The most distinctive residue of this site was a tryptophan lying beside the binder's CDR3, part of an aromatic cluster on the target's strands. The target was a DNA-binding GntR family transcriptional regulator from Aminobacter, and the binder was a 120-residue nanobody.

Target sequence: MERVTLSRRKRPLSNEVCDRIVNDYIANGNVKPGSLLPSEKELTAKYDVSRVTLRAAIKSLHDRGLVSVRNGVGATVLPRPPVSSKIVHHLERLASLDKAASEAGKLLETEDLKWGESIVTPEISTKLRLPVGDPVYFVQRSKILDEARIAWTIDWLPTTIIDLDLIRSEFKGSLLDALLQHSELELNYADLEIVPQILNSEIAEHLGTPTGGPVLYLDTVVYGAAGQPDIWGQVWVLPEHVRFFIRRHMQF

Starting nanobody: QVQLVESGGGLVQPGGSLRLSCAASGFTLGDEYMTWVRQAPGKGPEWIAVIGEDETYTRTDSTKGRFTISRDNAKNTLYLQMTSLKPEDTALYYCAKATTIGSGLAIDYRGPGTQVTVSS

Folding the sequences together gives this model.
Amino acid sequence: MERVTLSRRKRPLSNEVCDRIVNDYIANGNVKPGSLLPSEKELTAKYDVSRVTLRAAIKSLHDRGLVSVRNGVGATVLPRPPVSSKIVHHLERLASLDKAASEAGKLLETEDLKWGESIVTPEISTKLRLPVGDPVYFVQRSKILDEARIAWTIDWLPTTIIDLDLIRSEFKGSLLDALLQHSELELNYADLEIVPQILNSEIAEHLGTPTGGPVLYLDTVVYGAAGQPDIWGQVWVLPEHVRFFIRRHMQF
Amino acid sequence: QVQLVESGGGLVQPGGSLRLSCAASGFTLGDEYMTWVRQAPGKGPEWIAVIGEDETYTRTDSTKGRFTISRDNAKNTLYLQMTSLKPEDTALYYCAKATTIGSGLAIDYRGPGTQVTVSS
Repeated sequence: MERVTLSRRKRPLSNEVCDRIVNDYIANGNVKPGSLLPSEKELTAKYDVSRVTLRAAIKSLHDRGLVSVRNGVGATVLPRPPVSSKIVHHLERLASLDKAASEAGKLLETEDLKWGESIVTPEISTKLRLPVGDPVYFVQRSKILDEARIAWTIDWLPTTIIDLDLIRSEFKGSLLDALLQHSELELNYADLEIVPQILNSEIAEHLGTPTGGPVLYLDTVVYGAAGQPDIWGQVWVLPEHVRFFIRRHMQF
Repeated sequence: QVQLVESGGGLVQPGGSLRLSCAASGFTLGDEYMTWVRQAPGKGPEWIAVIGEDETYTRTDSTKGRFTISRDNAKNTLYLQMTSLKPEDTALYYCAKATTIGSGLAIDYRGPGTQVTVSS
């Protein structure tokens, strides 16, 4: 039984179709950049899905920068993103750094894992819309690539929306991945801010590196279906190990 | 050696008031984040209030403005003034020294606590 692709988290059928199109035509090079995918009719027949489902899958490919879509022409495959020796974090979608590393054939290991309870400070209150002084959960850890510490992360979570013991038992290095697989949270979108910083003593100690060098601070708030902030994630990553990429369409 | 010793608990009738004290030694209380926490039987710990150098946080839901944290730096002592006490305020109250962890706070040391019982 293949649990990963059809898990009990009820992945939308269009997401499954999107992944199959990538595997069948794009990733293997069967359709070259500049060439069209098979027609909508051919793809609906191949995957045995509705036209509505297929159009949602094609829209997802477009939003990921894998195709361009023109009325009366169809979906044209775009050139792959530039090859990199770094972990490539694709900004157009919400994905863990662990998933980005896995897509590059790399394994991020987790060390210094600590779960705990804190109180809501004014900064946490602004990010999570929780009353100052209320309890809040956190999880912190370091990320290891090839025996080097490349990132340190803290995630902040309201105490009322998550079964912490369940998520701890299913945690494999990524809080986002654990939540998507095993919780009733309906995560909708995230806002990411990337801020270059100078390594201070706290972050440098966590990363096992001298102060004064560059670090990228990633500030992410993940929102649920009702527009409430469910997770505030803070990541400090050494810039030599990660590249951030997004394909921007001219439709702005 | 860091020590925190709470006092001022006891039995009080509903609607009554108490002032809890927490004597600190082995560190300068005014330089640290200090907090009061309570724990009722069979329940998890509940943060009540936090005081730092320039800031004070107090829960708004459970205490409804009835509890006030303060300190006397000259005496190295933390206080919790409790008013309009209710039976549900019955708990072990302890003070703690907190330290920062990223954007939040975590308990570093705690005292043994002082029992508050609100009963008629």

Numbering ran sequentially along each chain, without an antibody scheme, making that tryptophan W156. Structures and binding outcomes alike came from computational prediction, and none was measured. Each step added mutations to the template, meaning the best design up to that point.

## Step 1: G104F

The binder carrying G104F was predicted to bind far worse than the template. In CDR3, G104 had only grazed target S118, T121, I124 and W156, and with phenylalanine there was no reliable model of the complex. The ring probably lacked room, or the loop needed glycine's backbone freedom.

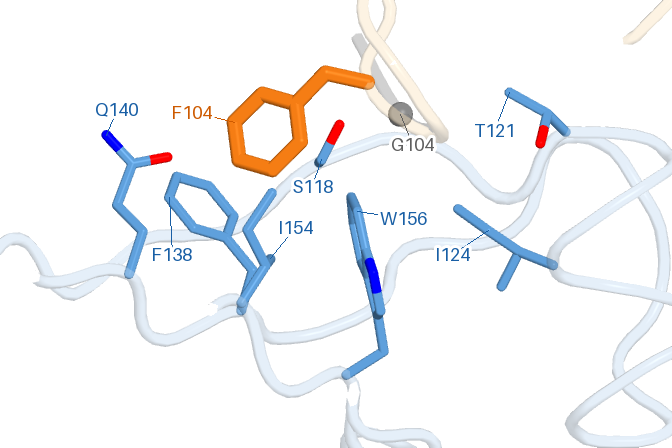
G104F near target S118, T121, I124 and W156, with the old side chain in gray, the new one in orange and target residues in blue. Only one of the repeated predictions is pictured each time, with dashes for its possible hydrogen bonds; the text counts only contacts that most of the models share.

## Step 2: G102N

G102N brought essentially no change in predicted binding and was not kept. This CDR3 glycine had hydrogen-bonded to target E202 through its backbone. Asparagine preserved that bond and rested against target I154 and W236, while binder T60 picked up target P131. The extra contacts gave no evident benefit.

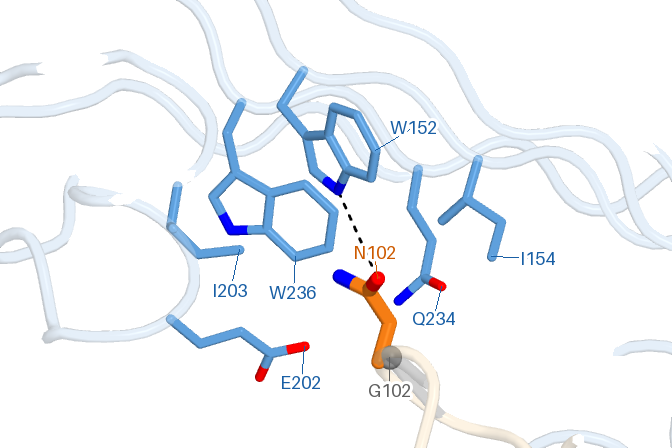
G102N beside target I154, E202 and W236.

## Step 3: L105F

With L105F in place, modelled binding stayed about level, so the template kept leucine. Both residues bonded to target S118 through the CDR3 backbone, and the ring added contact with target T121. The backbone bond may have mattered more than the choice between these hydrophobic side chains.

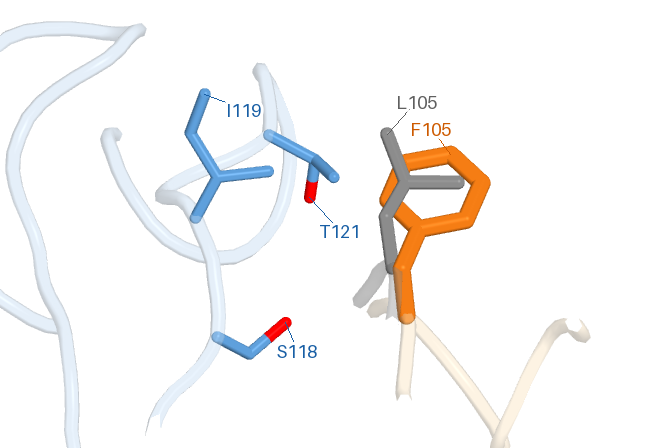
L105F beside target S118, I119 and T121.

## Step 4: Y57P

Y57P yielded a binder expected to grip far less firmly than the template. The CDR2 tyrosine had lain against target P122 and V132, a nonpolar patch suited to a flat ring. The mutant could not be placed with confidence, plausibly because proline removed that cover and also strained the backbone.

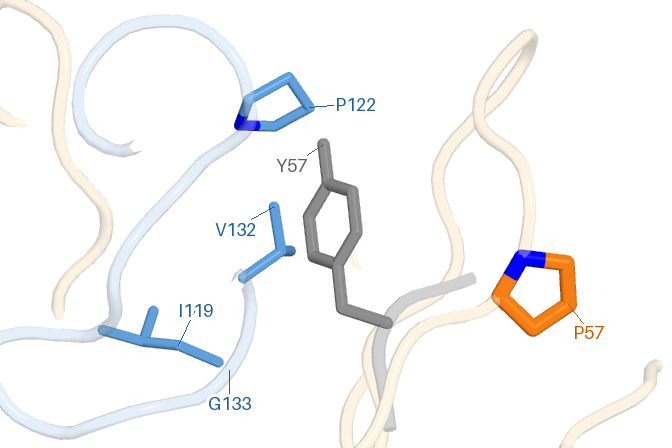
Y57P with target I119, P122, V132 and G133.

## Step 5: Y57M, I101L and G102N

The predicted outcome of Y57M, I101L and G102N was a loss of binding. In the template, Y57 covered target P122 and V132, I101 in CDR3 met target F138 and Q140, and G102 bonded to target E202. No trustworthy arrangement emerged for the mutant. Since G102N alone had been neutral, suspicion fell on the other two mutations, though neither was isolated.

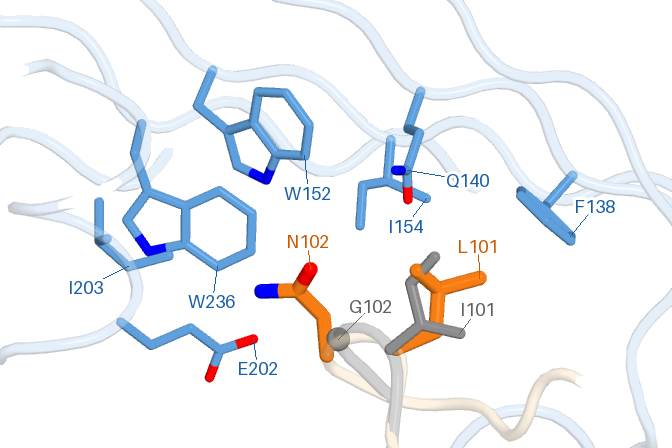
I101L and G102N among target F138, Q140, I154 and E202.

## Step 6: Y57A, S103K and L105F

The design combining Y57A, S103K and L105F fell far short of the template in computed binding. In CDR3, S103 had hydrogen-bonded to target E123 and Q234, and to T121 through its backbone, while nestling against E123 and W232. The mutant's placement was uncertain. Lysine may have been too long despite the nearby acid, and alanine could hardly replace the Y57 ring, but the blame could not be divided.

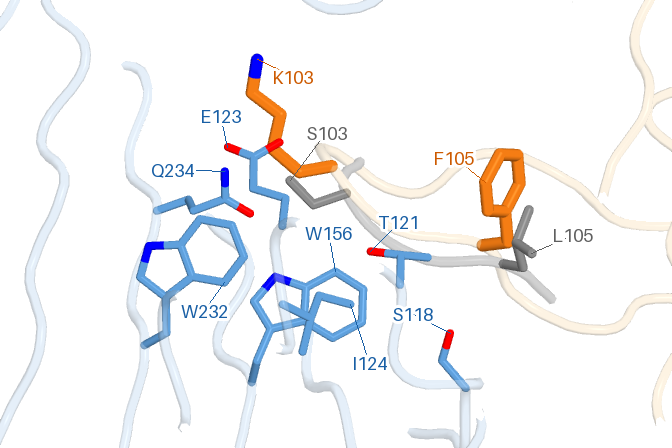
S103K and L105F near target S118, T121, E123, W232 and Q234.

## Step 7: G102P

G102P made little predicted difference and was not carried forward. The backbone bond to target E202 disappeared, as expected for a residue without an amide hydrogen, and proline instead leaned on target W152, E202 and W236. The new packing may have offset the lost bond.

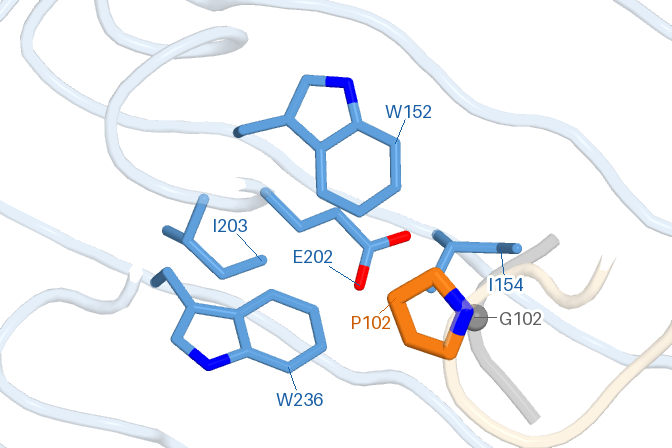
G102P beside target W152, E202 and W236.

## Step 8: S103H

With S103H, predicted binding fell. Serine had fitted among target T121, E123, W232 and Q234, whereas histidine left no dependable bound structure. Histidine can also form hydrogen bonds, so its size was the likelier problem.

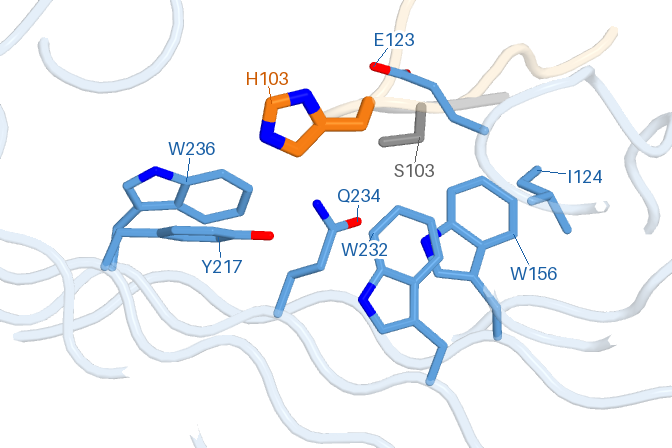
S103H among target E123, I124, W156, W232 and Q234.

## Step 9: A106E

A106E gave a binder predicted to hold the target more firmly, and it became the template. The CDR3 alanine had merely brushed target S118. Glutamate reached target K114 and formed a salt bridge, and pairing with that positive charge was the probable source of the gain.

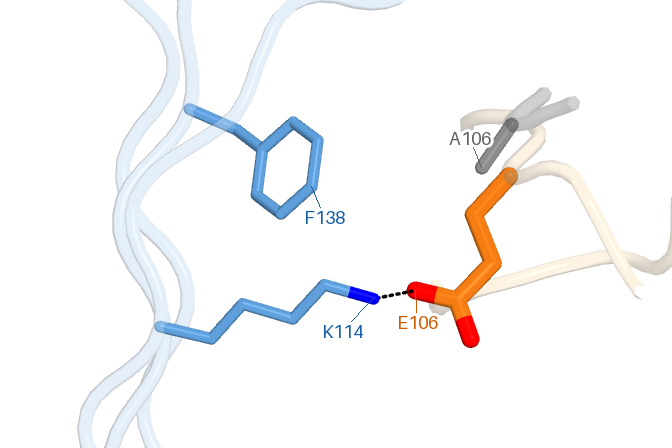
A106E with target K114 and F138.

## Step 10: L105W

The result of L105W was a loss in modelled binding. Leucine had bonded to target S118 through its backbone and rested on target I119, but the tryptophan variant had no convincing placement. Given that phenylalanine had been tolerated on the earlier template, the larger indole may have exceeded the available space.

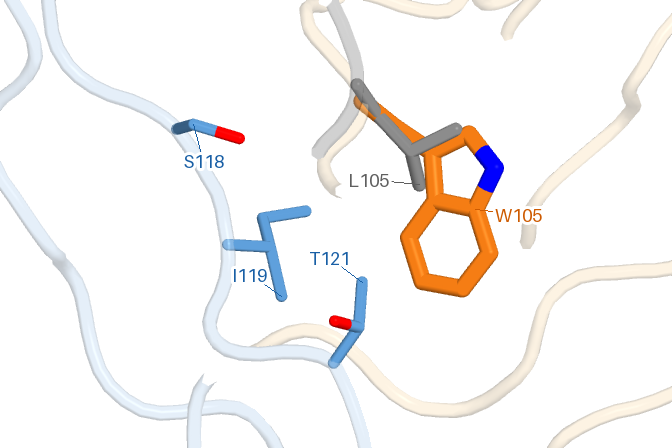
L105W beside target S118, I119 and T121.

## Step 11: T100K

The binder carrying T100K outperformed the template in predicted binding and replaced it. In CDR3, T100 had just skimmed target E202, and lysine made no persistent target contact. Elsewhere, binder W47 and R59 gained packing against target G133, and R59 regained a salt bridge to target D134 seen in the starting design. Binder V50 lost target I119, and I101 lost target Q140.

Binder D61 also no longer sat near the like-charged D134. That relief, or a general attraction to this acidic site, may have helped, but the lysine's own contacts did not explain the gain.

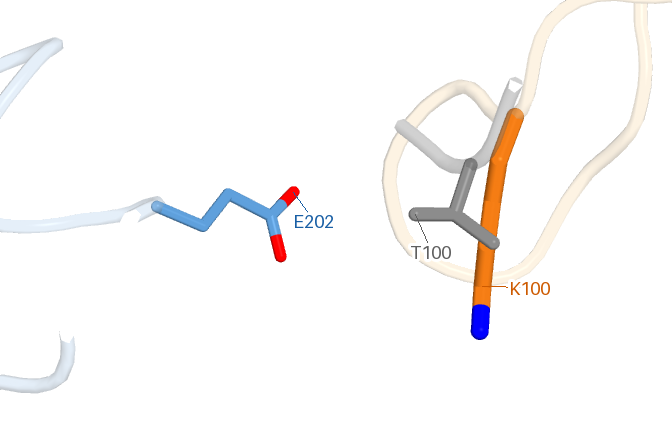
T100K with target E202.

## Step 12: T99R, K100T and S103G

T99R, K100T and S103G together were a predicted improvement and formed the next template, undoing the previous mutation. Neither residue at CDR3 position 99 held a lasting target contact, and the restored T100 again skimmed target E202. G103 gave up serine's bond to target E123 and its packing against E123, I124 and W232, but kept the backbone bond to T121 and made another to Q234.

The binder shifted as well. Framework W47 bonded to the backbone of target E117 and settled against S118, binder V50 returned to target I119, and the contacts with target G133 were lost. Glycine may have let the loop seat better while arginine preserved the positive charge, but no single mutation could be credited.

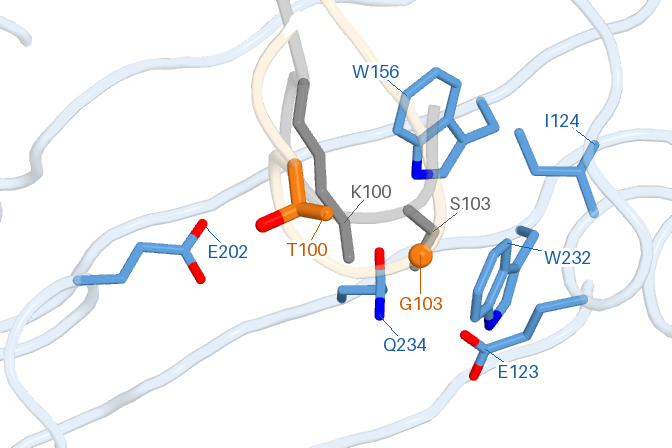
S103G and K100T near target E123, E202, W232 and Q234.

## Step 13: V50E, I101L and L105Y

With V50E, I101L and L105Y in place, computed binding dropped sharply. V50 in CDR2 had touched target I119, I101 had lain against target F138 and W156, and L105 had engaged target S118 and T121. The mutant gave no credible complex. A charge beside nonpolar I119 was a plausible cost, though the other mutations could also have contributed.

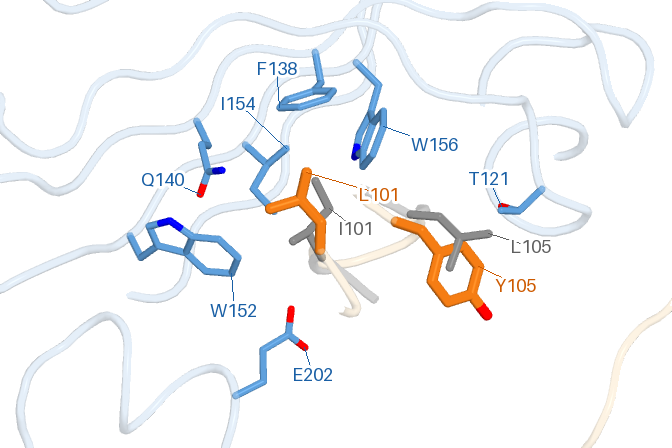
I101L and L105Y near target T121, F138 and W156.

## Step 14: G30S, I101L and E106F

G30S, I101L and E106F produced a binder predicted to grip much less firmly than the template. Position 30 in CDR1 had no stable target contact before or after. L101 met target I154 in place of F138 and W156, while F106 lay against all three, losing glutamate's salt bridge to target K114 and hydrogen bond to Q140.

Binder G102 also switched its backbone bond from target E202 to Q234, which G103 released. The added hydrophobic contact apparently could not make up for the disrupted polar bonds, although the individual effects remained unresolved.

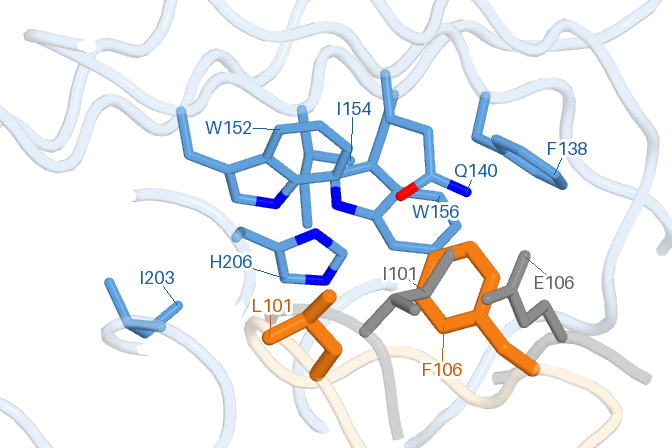
I101L and E106F among target F138, Q140, I154 and W156.

## The best design and what the target favored

The best design came from step 12. It carried T99R, S103G and A106E, had a confidently modelled interface, and was predicted to bind far better than the starting nanobody.

Final sequence: QVQLVESGGGLVQPGGSLRLSCAASGFTLGDEYMTWVRQAPGKGPEWIAVIGEDETYTRTDSTKGRFTISRDNAKNTLYLQMTSLKPEDTALYYCAKARTIGGGLEIDYRGPGTQVTVSS

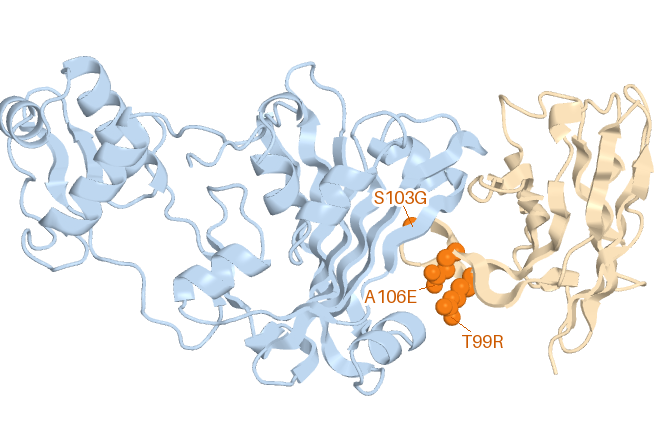
The whole final complex, with the target in pale blue, the binder in pale orange and side chains that differ from the start as orange spheres.

The predictions favored a compact CDR3 that bonded through its backbone, with binder G102 reaching target E202, G103 reaching T121 and Q234, and L105 reaching S118. Glycine suited positions 103 and 104, while 102 tolerated asparagine or proline and 105 tolerated phenylalanine. Alongside these, the best design placed isoleucine at 101 against target F138 and W156, and glutamate at 106 against target K114. Outside CDR3, binder W47, V50 and Y57 supplied hydrophobic cover for target I119, P122 and V132. A positive charge at 99 or 100 accompanied gains, for reasons that stayed unclear.

The predictions argued against bulk at 103 or 104, tryptophan at 105 and proline at 57. They also cautioned against a charge at 50, leucine at 101 and an aromatic ring at 106, though those appeared only in combination with other mutations.